# Designing a nanobody against a transcription activator effector binding protein

The target is a transcription activator effector binding protein from Sphingobacteriaceae.

Target sequence: MKNQIIHSFPVIGITVRTSNADGSAAKDIPELWDRFWSANIAAQIPGVISNDVYSIYTAYDGDYTQPYTTLIGYRVENLDHIPEGLSGLLIEGGSYQQRSVKGNLLKGVVFDAWVDIWNSDIPRAYTSDFEVYGEKAQNPEDAVVDIYLSVKL

Starting nanobody, numbered sequentially: QVQLVESGGGLVQAGGSLRLSCAASGFRFSIHIMYWYRQAPGKEREWVAAIFPNGDVTRYADSVKGRFTISRDNAKNTVYLQMNSLKPEDTAVYYCNVLLASSYLYGYEYWGQGTQVTVSA

Every structure and binding outcome here is a computed prediction, not a laboratory measurement.

## Contacts across the three loops

Problem: How does F52Q+V57T, in the binder's CDR2, compare with the parent sequence, the best design so far?

Solution: The mutant is predicted to bind far more weakly and has no reliable pose. In the parent, Phe52 lies against target Asn20, Ala21, Tyr64 and Thr65, and Val57 against Thr65. More polar side chains may suit this patch poorly.

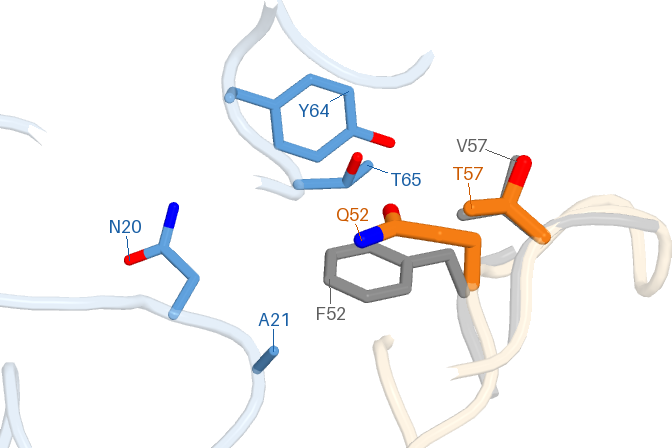
F52Q+V57T overlaid on the parent's pose near target Asn20, Ala21, Tyr64 and Thr65, with old side chains gray, new ones orange and target residues blue. The close-ups each come from a single predicted structure, whose polar contacts are dashed; the text goes by what most predictions agree on, which may be fewer bonds.

Problem: What does Y35T+A101Q do in CDR1 and CDR3?

Solution: It badly underperforms in silico, and its placement is uncertain. The parent's Tyr35 hydrogen-bonds to the backbone of target Asn20 and touches Gly23, while Ala101 sits against target Gly108. Threonine may be too short, glutamine too bulky, or both.

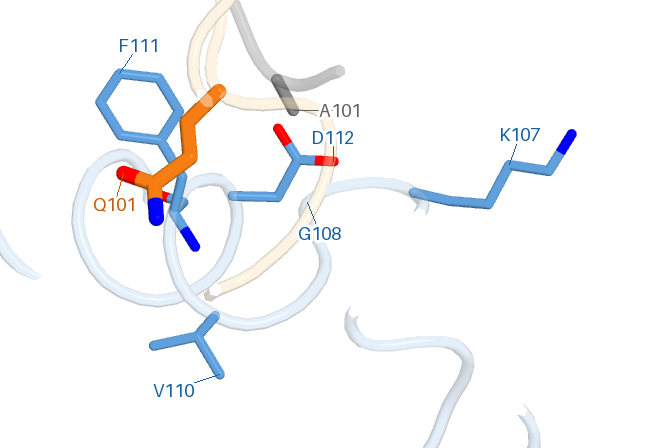
A101Q overlaid on the parent's pose near target Lys107, Gly108 and Phe111.

Problem: How do the conservative replacements I31V+F52Y fare?

Solution: The mutant is predicted to bind more weakly. Val31 keeps isoleucine's contacts with target Val115 and Asn119. Tyr52 gains a hydrogen bond to the target's Ala21 backbone but stops touching Asn20, and binder Arg59 loses its bond to the target's Thr65 backbone. The added hydroxyl may disturb a close fit, though Val31 could contribute.

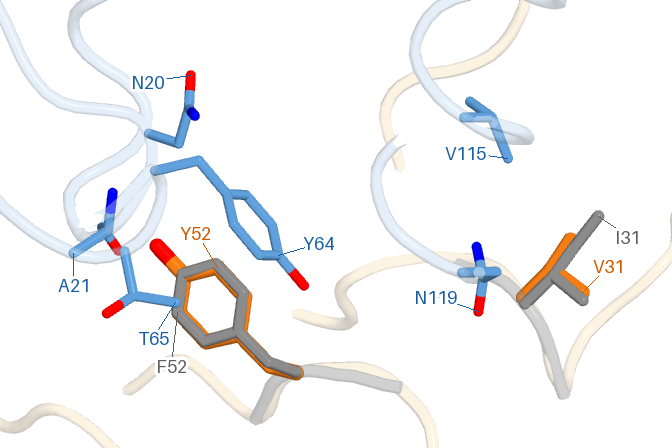
I31V+F52Y with target Asn20, Ala21, Tyr64, Thr65, Val115 and Asn119.

Problem: What follows from P53H+S103F, in CDR2 and CDR3?

Solution: Predicted binding is much weaker. His53 retains proline's contact with target Asn119 and adds hydrogen bonds to it, to Tyr64 and to the Trp118 backbone. However, Phe103 only grazes target residues 105–108, losing serine's backbone bond with Gly108, and binder Arg59 again loses its backbone partner. New hydrogen bonds do not guarantee a better design.

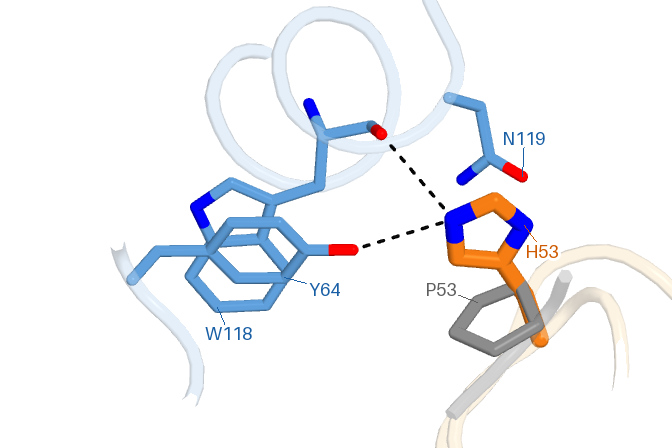
P53H with target Tyr64, Trp118 and Asn119.

Problem: What happens when L99G+Y104S shrinks two CDR3 residues?

Solution: This mutant underperforms in silico. Leu99 rests on target Ala26 and Phe111, whereas glycine hardly reaches Phe111. Ser104 gives up tyrosine's packing against target Leu105 and Leu106 and its backbone bond to Leu105, and the same Arg59 bond goes. Binder Ser102 gains backbone bonds with target Lys107 and Gly108, apparently too little to offset the lost hydrophobic contact.

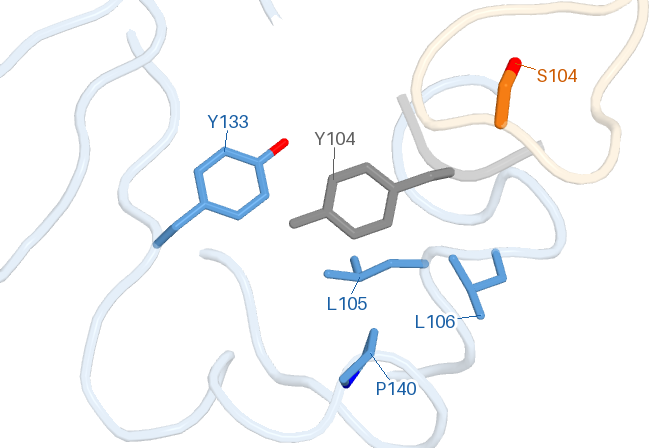
Y104S with target Leu105, Leu106, Tyr133 and Pro140.

## Positions 52 and 53 in CDR2

Problem: What is the effect of F52M alone?

Solution: The mutant is predicted to bind far more weakly, with no dependable pose. Methionine is hydrophobic but flexible, and probably cannot reproduce the flat face that Phe52 presents to target Asn20, Ala21, Tyr64 and Thr65.

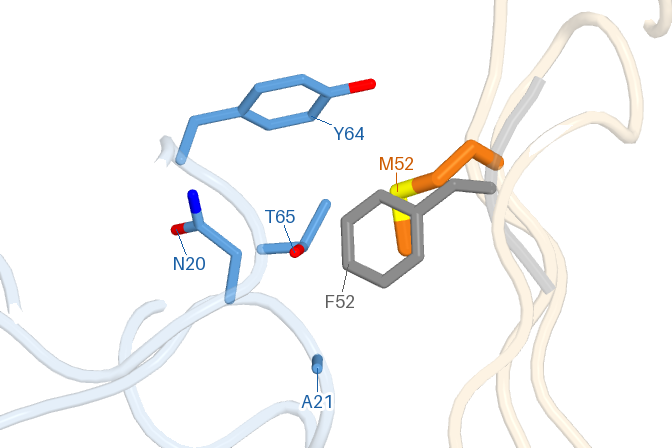
F52M with target Asn20, Ala21, Tyr64 and Thr65.

Problem: And P53A, one position along?

Solution: Predicted binding is essentially unchanged, so the parent sequence stays. Alanine only brushes target Asn119, where proline packs, suggesting that this contact contributes little.

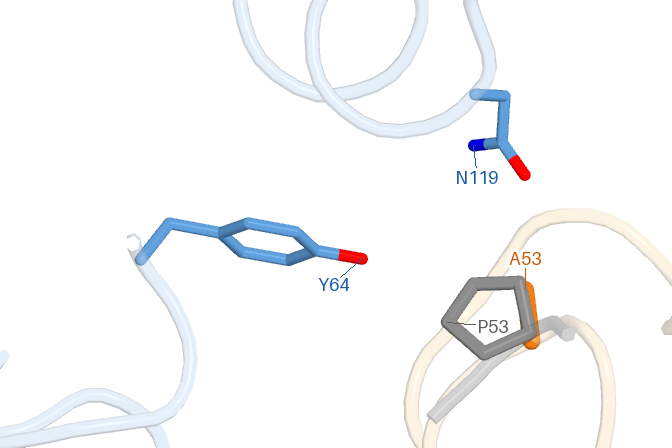
P53A with target Tyr64 and Asn119.

Problem: How does the branched side chain of F52I compare?

Solution: It underperforms by a wide margin in silico. No trustworthy pose emerges, so the new contacts are unknown. Together with methionine, it suggests that the patch around target Tyr64 needs the ring's shape as well as hydrophobicity.

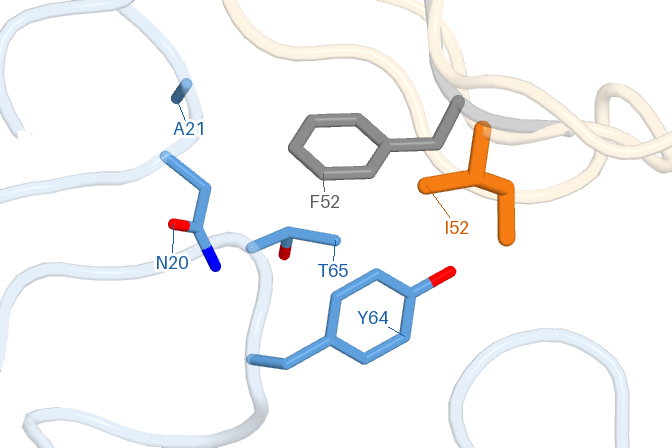
F52I with target Asn20, Ala21, Tyr64 and Thr65.

## The faces toward target residues 20–33 and 105–108

Problem: What does Y35P do in CDR1?

Solution: The mutant is predicted to bind more weakly. Proline scarcely touches target Ala21 and lacks tyrosine's hydrogen bond to Asn20 and contact with Gly23. Binder Tyr37 and Arg59 gain packing on target Asp22 and Gln66, respectively, but tyrosine's long polar reach seems to matter more.

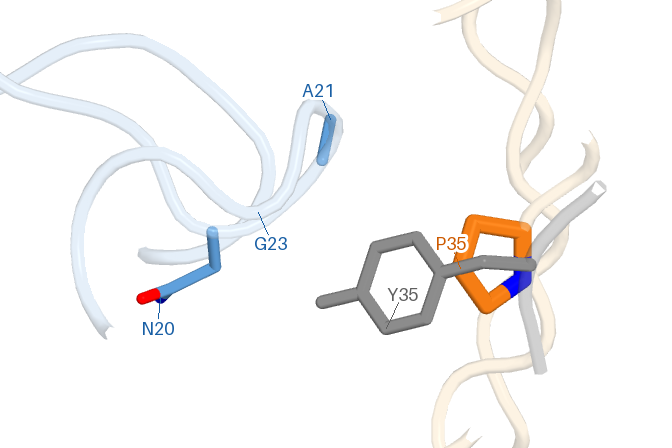
Y35P with target Asn20, Ala21 and Gly23.

Problem: How does L105F+Y106P fare in CDR3?

Solution: It underperforms the parent in silico. Binder Leu105 packs against target Trp33, but phenylalanine merely skims the target's Leu105 and Leu106. Binder Pro106 keeps tyrosine's contact with target Pro30. Either the lost packing or proline's constraint on the loop could be responsible.

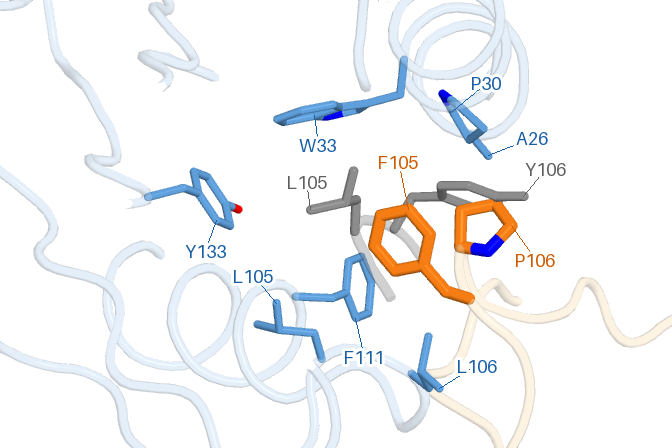
L105F+Y106P with target Pro30, Trp33, Leu105 and Leu106.

Problem: What comes of pairing F52L+S103N?

Solution: Much weaker binding is predicted, and the pose is unresolved. Leucine removes the ring beside target Tyr64, as in the other mutants that fare badly without it. Asparagine might also disturb position 103's backbone bond with target Gly108.

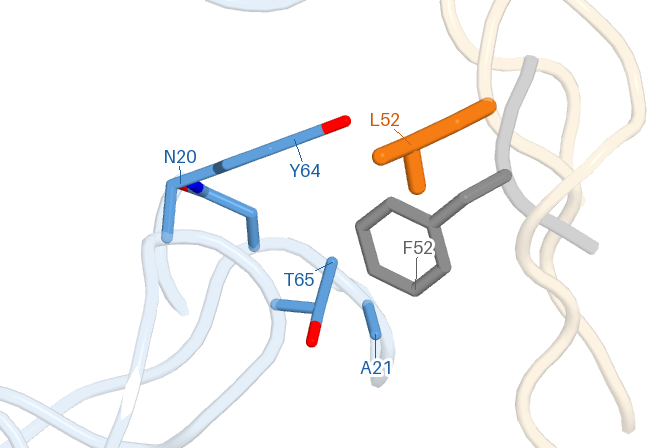
F52L with target Asn20, Ala21, Tyr64 and Thr65.

## Around target residues 105–121

Problem: How does I31Y+N54K, in CDR1 and CDR2, compare?

Solution: The mutant is predicted to bind more tightly and becomes the parent sequence. Tyr31 keeps the packing on target Val115 and Asn119 and the backbone hydrogen bond to Asn119. Neither Asn54 nor Lys54 makes a lasting contact, but binder Arg28 gains a salt bridge with target Asp116. The larger ring may settle CDR1 against this helix, or lysine may complement the acidic surface. Arg59's bond to the target's Thr65 backbone is lost here too, so that loss need not be costly.

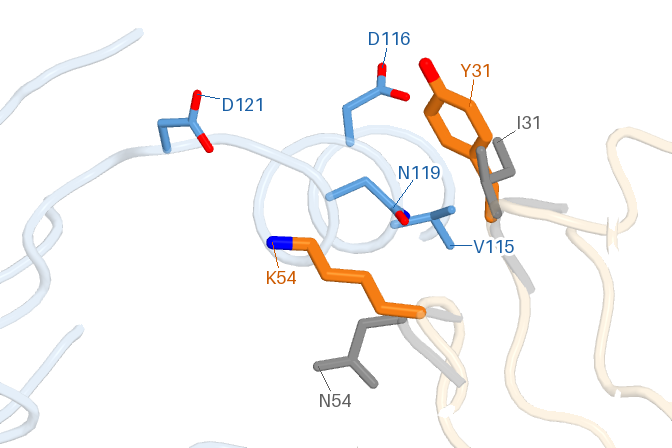
I31Y+N54K with target Val115, Asp116, Asn119 and Asp121.

Problem: What does S102G do in this parent's CDR3?

Solution: It outperforms the parent in silico and is carried forward. Serine lightly touches target Leu106 and Lys107, and glycine adds only a glancing contact with Gly108. The contacts do not explain the gain, though glycine may let the loop bend more comfortably.

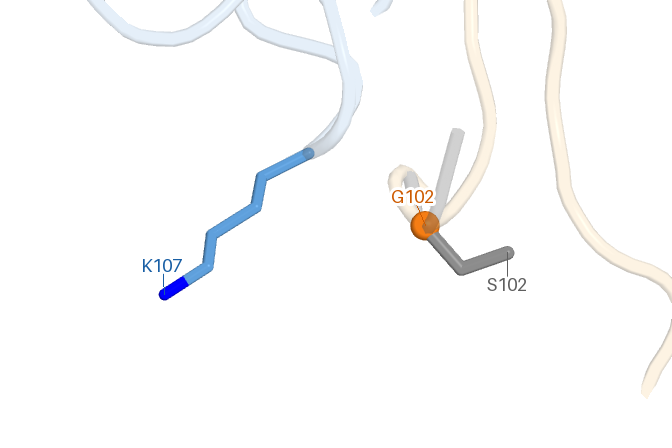
S102G with target Lys107.

Problem: What results from G55S+Y104F, in CDR2 and CDR3?

Solution: Tighter binding is predicted, and both replacements join the parent sequence. Position 55 has no persistent contact either way. Phe104 only grazes target Leu105 and Leu106, much as Tyr104 does by this stage. The gains lie elsewhere: binder Ile33 packs on target Trp118, binder Lys54 on target Asn119, and binder Tyr37 bonds to the target's Asp22 backbone. The effect may be indirect, and neither replacement can be credited alone.

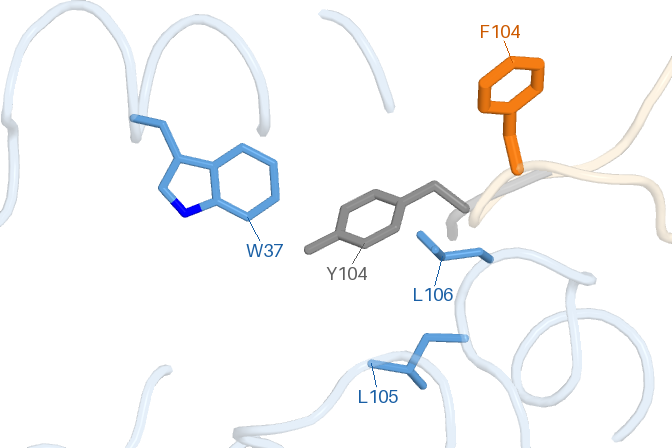
Y104F with target Trp37, Leu105 and Leu106.

Problem: How does Y31T+Y35H fare in CDR1?

Solution: The mutant underperforms in silico and is not kept. Thr31 holds target Asn119 but loses Val115, and binder Arg28's salt bridge to target Asp116 disappears. His35 bonds to the backbones of target Asn20 and Ala21 but leaves Gly23. Binder Pro53 and Glu109 gain contacts with target Asn119 and Ala26, respectively, yet the smaller replacements probably cover the surface less well.

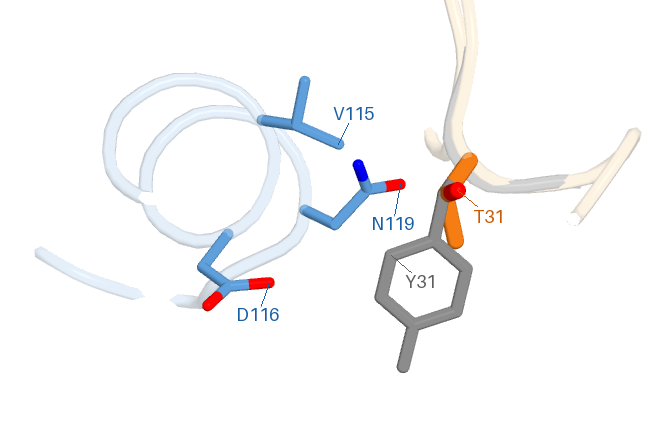
Y31T with target Val115, Asp116 and Asn119.

## What this target wants

The best design carries I31Y+N54K+G55S+S102G+Y104F. It far outperforms the starting nanobody in silico, and its interface is predicted with confidence.

Final sequence: QVQLVESGGGLVQAGGSLRLSCAASGFRFSYHIMYWYRQAPGKEREWVAAIFPKSDVTRYADSVKGRFTISRDNAKNTVYLQMNSLKPEDTAVYYCNVLLAGSFLYGYEYWGQGTQVTVSA

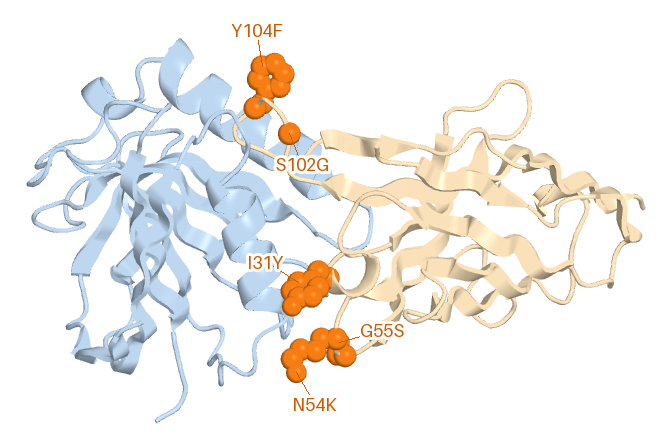
The final complex, with the target pale blue, the binder pale orange and side chains that differ from the start as orange spheres.

The predictions most clearly favor phenylalanine at binder position 52, against target Asn20, Ala21, Tyr64 and Thr65. They also favor Tyr35, which reaches the target's Asn20 backbone. Binder Tyr37, Trp47, Ala50, Val57 and Arg59 complete the contacts with these two target loops.

Along the target helix bearing Val115, Trp118 and Asn119, the favored design places Tyr31, His32 and Ile33. Positive side chains flank them, with binder Arg28 pairing with target Asp116 and binder Lys54, in the final model, with target Asp121.

In CDR3, the predictions favor glycine at 102 and are consistent with keeping hydrophobic Leu99 against target Ala26 and Phe111, small Ala101 against Gly108, Tyr106 against Ile29 and Pro30, and an aromatic residue at 104. Apart from position 102, this evidence comes from paired replacements and is less certain.

The predictions argue against replacing Phe52, shortening Tyr35, or trading away existing packing for extra hydrogen bonds.